# Mutating a minibinder against a CesT family chaperone

The target was a CesT family type III secretion system chaperone from an unclassified Hydrogenophaga.

Target sequence: MKHESPPPPPHGRDAFASLINATCERVGVAPAHAWLNLDVKNHQCATFQVDGVECIVSHRSIDPDALFIHCVFGQVPEARSAEALLALLQLNMAMYGGGSPTFGADTARNLLLCVEERLQDMRAEDLGQRLEHLAMQALGWRKAWLTHA

Starting binder: MSPEQKKQIQDRILDLLMNMMDSKGYSEETKDEVKAKLEKIREELSKSNLSSREKFKIVRKGQDDMEDFLKEKHIVTVLWIVVVVFFYFLAV

In silico complex, binder last:
Amino acid sequence: MKHESPPPPPHGRDAFASLINATCERVGVAPAHAWLNLDVKNHQCATFQVDGVECIVSHRSIDPDALFIHCVFGQVPEARSAEALLALLQLNMAMYGGGSPTFGADTARNLLLCVEERLQDMRAEDLGQRLEHLAMQALGWRKAWLTHA
Amino acid sequence: MSPEQKKQIQDRILDLLMNMMDSKGYSEETKDEVKAKLEKIREELSKSNLSSREKFKIVRKGQDDMEDFLKEKHIVTVLWIVVVVFFYFLAV
């Protein structure tokens, strides 16, 4: 006797692509403007801007159940870097564990907050809201450091 | 991330904030006020069946109010980073 079961949810690359395309629809962005490397089979990246804050959303085939968000908080300041960087390192230690975000800097001195989420638990609504939260936090940081200090 | 892990990280960020305020010479009264305001927002987010939209509004208002308070109490800018990260963990 056959038992009908629901089809498995899309996973890995296909699930990620569907999520990005659905998120584009919700935020009013054409997919061609979001996708950076749609045709790379092992690593897919898309970019979104929310309130002037850039977030790069990515997926790696080696980690099919995860997605990553790199939110650009701003530039690492030249003049006040030591105190800010120490605080960011101390925050990384306080956040450490359990899929928590991490602050980092890229080769262009962009300060990034790097977030990992479970792909299976993310719908387009959830991703859109996460991007809004990240933008709010990045703008708060920018106001505190780059505009008024 | 489980609710327990989230709370542990939030508590560690609060501890970091309090330790940084100590090292910068803020009074116990000022530290208690900062901690109490952050705890009040955490308590508000833990009540009743809040929609995701309602939670976002509470976090946004709470962060704006906290920034005004930090400015009023002359809290140095580097501590604002720690507060912003605390709000991240309230929102997720």

All structures and outcomes below were computed, and none was measured.

## I to R at position 9, Q to S at 63, Y to N at 88

Binder I9 touched target M95, binder Q63 hydrogen-bonded to target Q137, and binder Y88 lay against target P101, L134 and Q137. This mutant ranked worse than the starting design, which remained the running best.

The binder moved. Its R9 added a hydrogen bond to target S100, but S63 disengaged and N88 reached only target Q137. Shortening these two side chains may have cost more than arginine supplied.

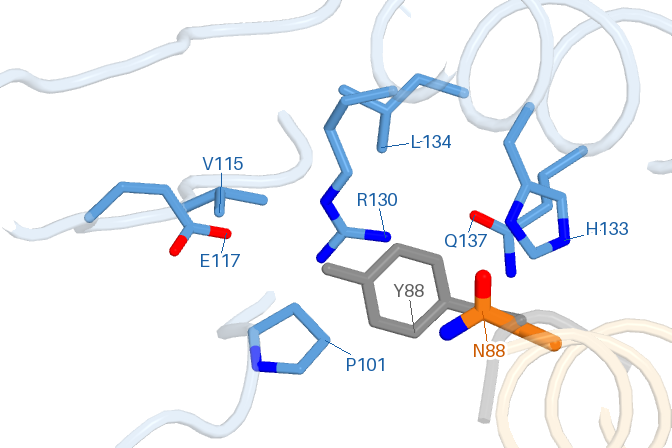
Y to N at position 88 near target P101, L134 and Q137, with the old side chain gray, the new orange and target residues blue. Here and below, any dashes link polar atoms that lie close in one sampled model; some don't hold up in repeat predictions, and the text doesn't count them.

## E to D at position 67

Binder E67 formed a salt bridge with target K143. Predicted binding was unchanged, and the mutation was dropped. The shorter aspartate kept the bridge, suggesting that either length served.

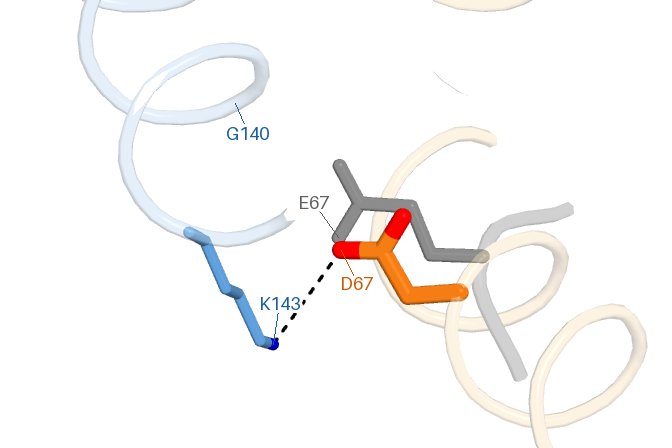
E to D at position 67 beside target G140 and K143.

## V to M at position 85

Binder V85, in helix 4, faced target L91, M95 and F103. Methionine was computed to be favorable, giving a new running best.

It kept those partners and reached target L113, while binder I81 gained target F73 and F103. The longer, flexible side chain probably filled this hydrophobic pocket more completely.

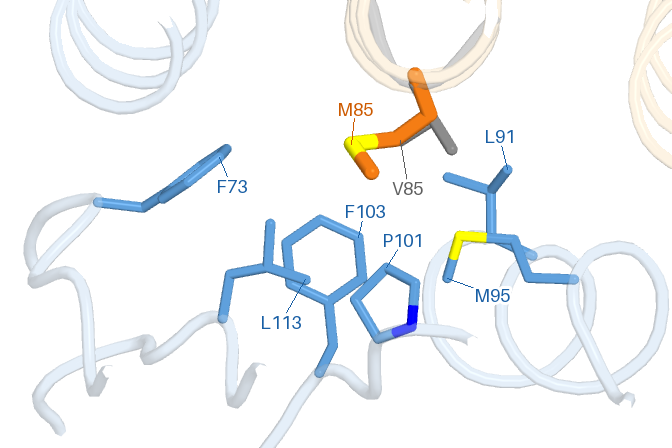
V to M at position 85 among target L91, M95, F103 and L113.

## F to A at position 87, Y to E at 88

Binder F87 grazed target H133 and Q137, while binder Y88 nestled among target P101, L113, H133, L134 and Q137. Predicted binding was greatly reduced, and both mutations were discarded.

Binder A87 lost touch, and E88 retained only target Q137. Replacing a well-packed ring with a charge was the likelier cause, though it was not tested alone.

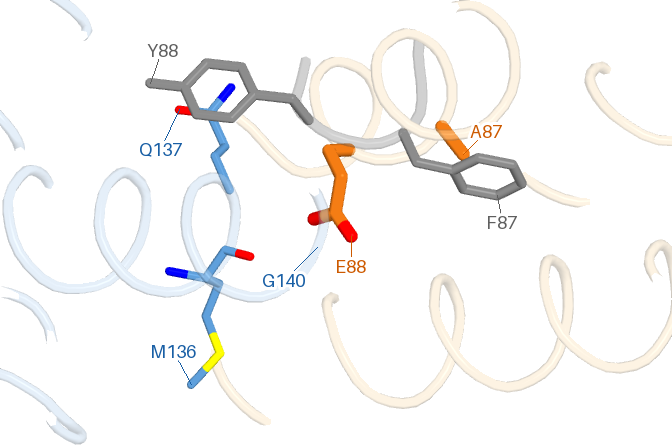
Y to E at position 88 and F to A at 87 near target M136, Q137 and G140, with the old binder overlaid on the new pose.

## F to D at position 56, V to K at 84, M to Q at 85

Binder F56 covered target E132, H133 and M136, binder V84 met target Q137 and G140, and binder M85 occupied the hydrophobic pocket. The combination was predicted to be harmful and was rejected.

Binder D56 left the target, while K84 and Q85 hydrogen-bonded to target Q137, with Q85 no longer reaching target L113. The polar contacts apparently could not repay the lost nonpolar packing.

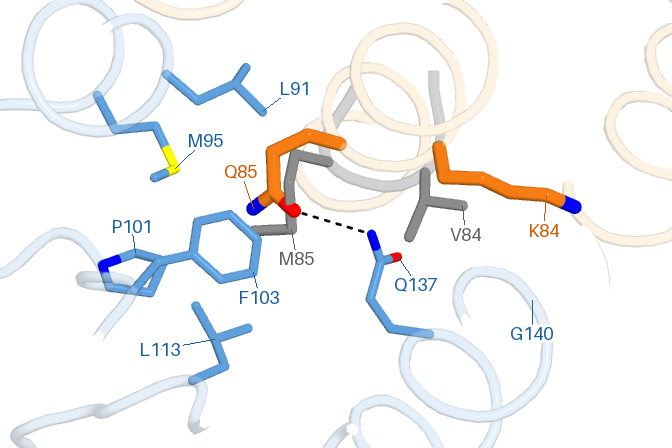
M to Q at position 85 and V to K at 84 near target L91, F103 and Q137.

## F to L at position 87

Binder F87 only skimmed target H133 and Q137. Leucine was predicted to be harmless but was not retained. It made no lasting contact, so the ring seemed dispensable, casting further suspicion on position 88 in the earlier double mutant.

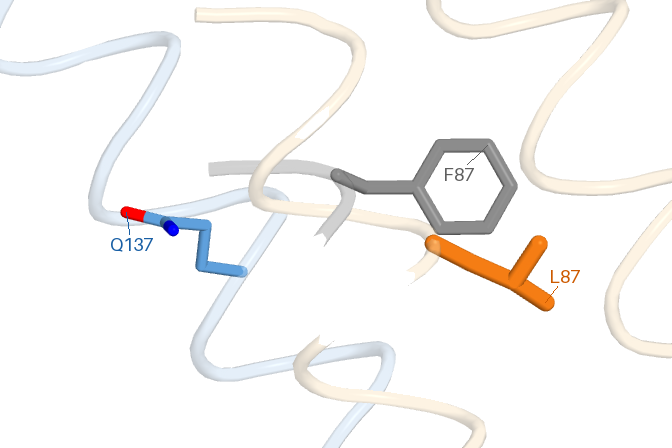
F to L at position 87 near target Q137.

## I to P at position 9

Binder I9, in helix 1, rested against target M95. With proline, the mutant ranked worse and was set aside.

Binder P9 merely brushed target A94, and binder M1 lost target S100. Lacking a backbone amide hydrogen, proline may also have disturbed the helix.

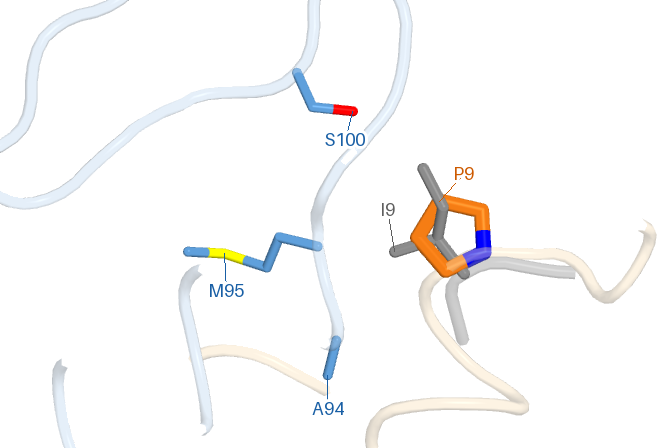
I to P at position 9 near target A94, M95 and S100.

## V to S at position 76, T to P at 77

Binder V76, in a loop, had no persistent target partner, while binder T77 began helix 4 against target A144, W145 and H148. Predicted binding improved, and this mutant became the running best.

Binder S76 hydrogen-bonded to target R80, and P77 preserved threonine's contacts. Proline often suits a helix's first turn, so either mutation, or both, could have helped.

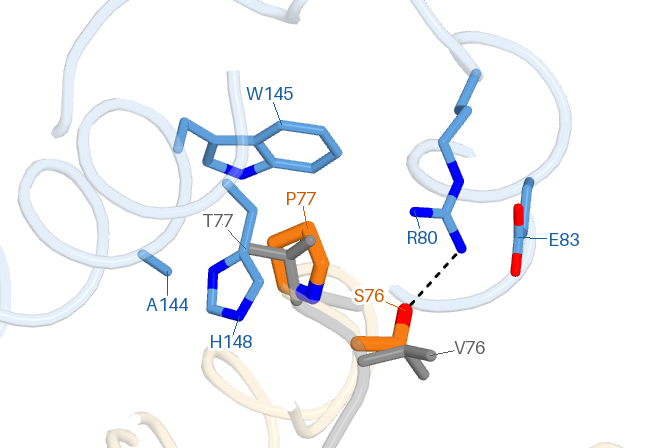
T to P at position 77 and V to S at 76 near target R80, W145 and H148.

## I to T at position 75, F to E at 87, V to F at 92

Binder I75, F87 and V92 lightly touched target H148, Q137 and R130, respectively. The mutant ranked far worse, leaving the running best in place.

Binder T75 gained a backbone hydrogen bond to target H148, F92 leaned on target R130 and H133, and E87 stayed peripheral. Binder P77 and W80 lost target A144 and K143, respectively, but the contacts did not explain so large a drop.

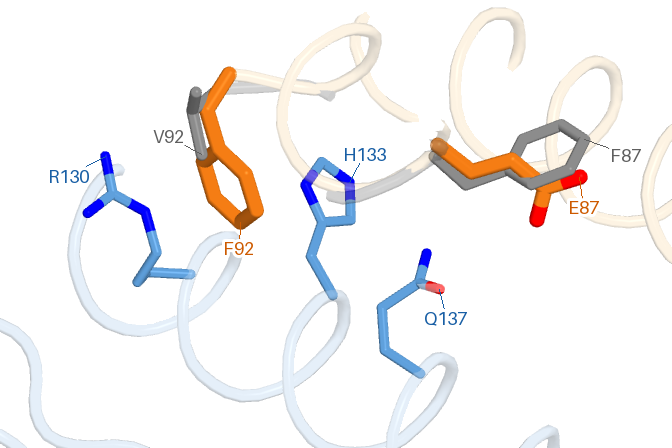
V to F at position 92 and F to E at 87 near target R130, H133 and Q137.

## K to R at position 71

Binder K71 lay against target T147. Arginine left predicted binding unchanged and was not adopted. Its contact with that threonine was fainter, suggesting that little depended on it.

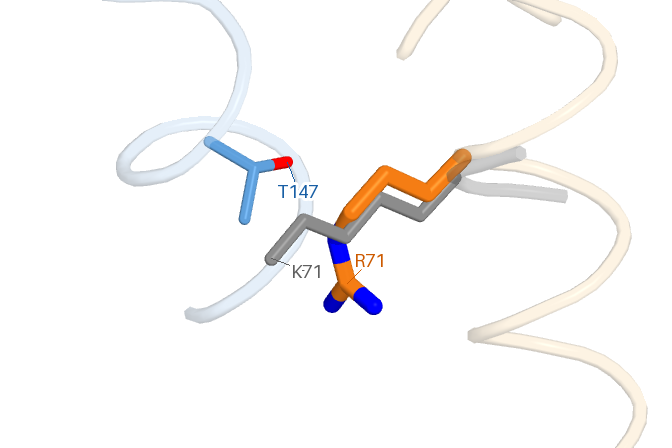
K to R at position 71 beside target T147.

## E to M at position 67, V to L at 84, A to R at 91

Binder E67 paired with target K143, binder V84 contacted target Q137 and G140, and binder A91 met target H133. The mutant ranked about the same, so the running best stood.

Binder M67 gave up the salt bridge, L84 reached target W141, and R91 hydrogen-bonded to target Q137. Gains may have offset losses, or the bridge mattered little.

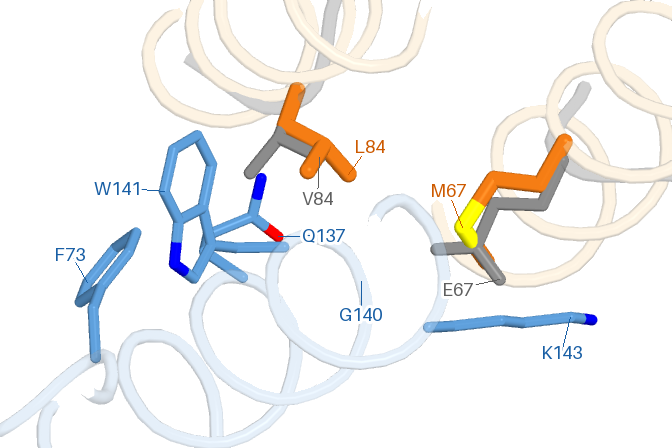
V to L at position 84 and E to M at 67 near target Q137, W141 and K143.

## S to F at position 52, F to M at 56, W to M at 80

In helix 3, binder S52 grazed target Q129 and binder F56 met target E132 and H133. Binder W80 lay along target K143, A144 and H148. Together the mutations were predicted to be helpful, and all entered the running best.

Binder F52 spread over target Q129 and E132, M56 contacted target H133 and M136, and M80 kept only target A144. Binder Y88 also gained a hydrogen bond to target R130. Broader coverage of the target helix may have helped, but no mutation was isolated.

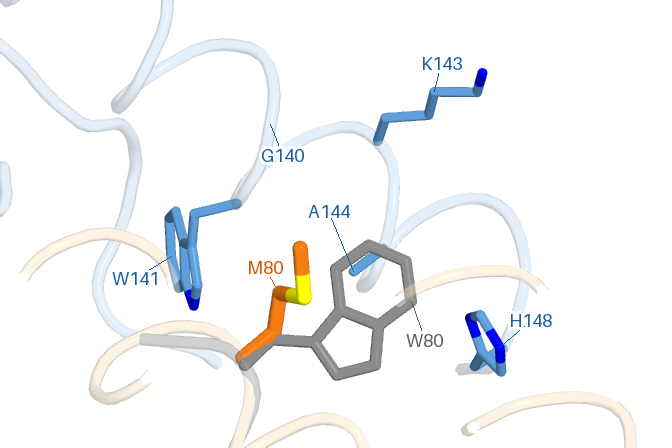
W to M at position 80 near target K143, A144 and H148.

## L to N at position 16, K to H at 71

Binder L16 contacted target Q90 and L91, while binder K71 skimmed target T147 and H148. Predicted binding held level, and neither mutation was kept.

Binder N16 traded target L91 for A94, and H71 hydrogen-bonded to target H148, possibly compensating for the lost leucine.

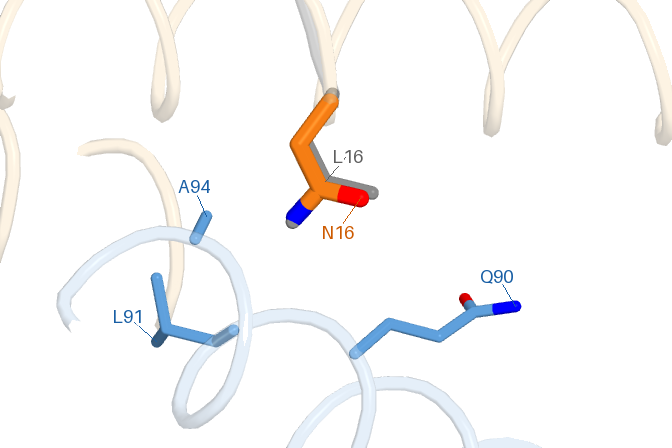
L to N at position 16 near target Q90, L91 and A94.

## V to I at position 59

Binder V59 sat against target M136. Isoleucine was computed to be neutral and was not carried forward. Its extra carbon found no new partner.

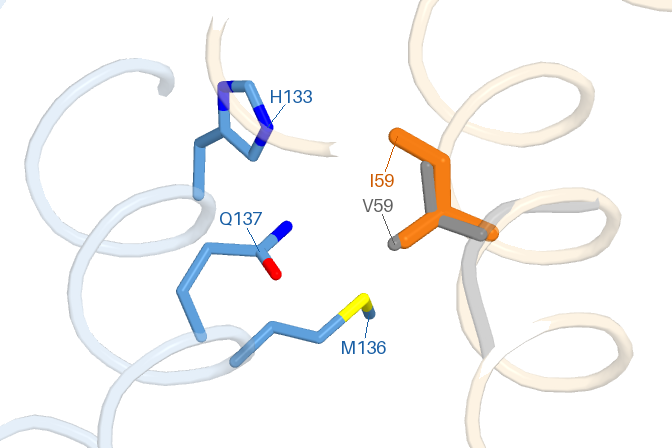
V to I at position 59 near target H133, M136 and Q137.

## R to D at position 60, Y to N at 88

Binder R60 touched target M136. Binder Y88 hydrogen-bonded to target R130 and lay against target H133, L134 and Q137. The pair was computed to be strongly unfavorable and was rejected.

Binder D60 still met target M136, but N88 contacted only target Q137, despite hydrogen-bonding to it. Losing the ring probably mattered, although the charge reversal could have contributed.

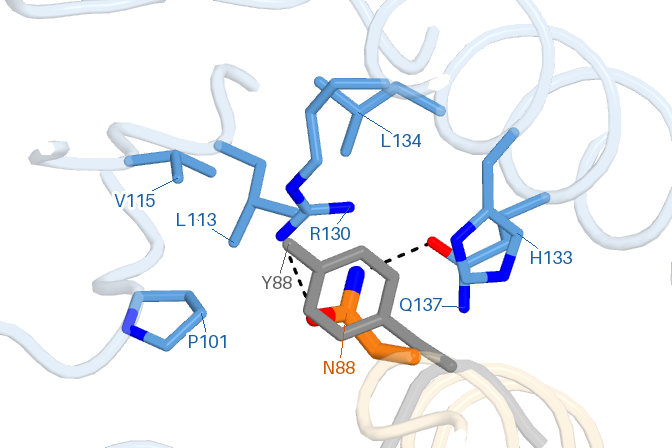
Y to N at position 88 near target R130, H133, L134 and Q137.

## The resulting design

The overall best carried S to F at position 52, F to M at 56, V to S at 76, T to P at 77, W to M at 80 and V to M at 85. It ranked far better than the start, with a confidently predicted interface.

Final binder: MSPEQKKQIQDRILDLLMNMMDSKGYSEETKDEVKAKLEKIREELSKSNLSFREKMKIVRKGQDDMEDFLKEKHISPVLMIVVVMFFYFLAV

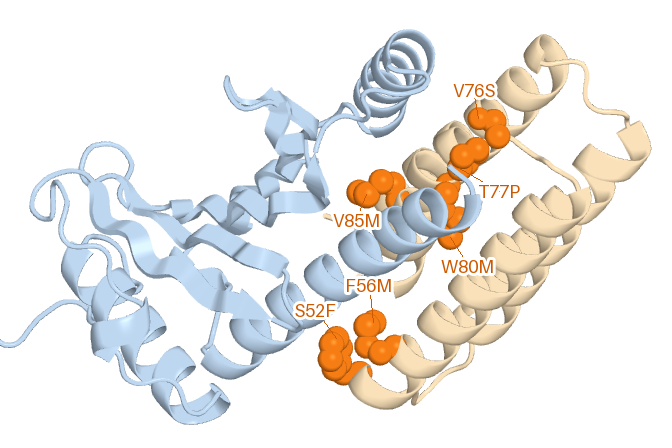
The final complex, with the target pale blue, the binder pale orange and mutated side chains as orange spheres.

## What the predictions favor

The predictions favored a hydrophobic helix 4, with binder I81, M85 and F89 covering the target patch around L91, M95 and F103. Methionine at 85 was the only gain traced to a single mutation. They also favored keeping binder Y88 against target H133 and L134: every mutant with a smaller polar residue there ranked worse, though each carried other mutations.

Around this core, the favored binder had nonpolar side chains at 52 and 56 along target Q129 to M136, methionine at 80, and serine and proline at 76 and 77, all supported only in combination. Conservative swaps at 59, 67, 71 and 87 made little predicted difference. The changes to avoid were proline at binder position 9 and, more tentatively, polar or charged replacements at 56, 85 and 88, even when they brought new hydrogen bonds.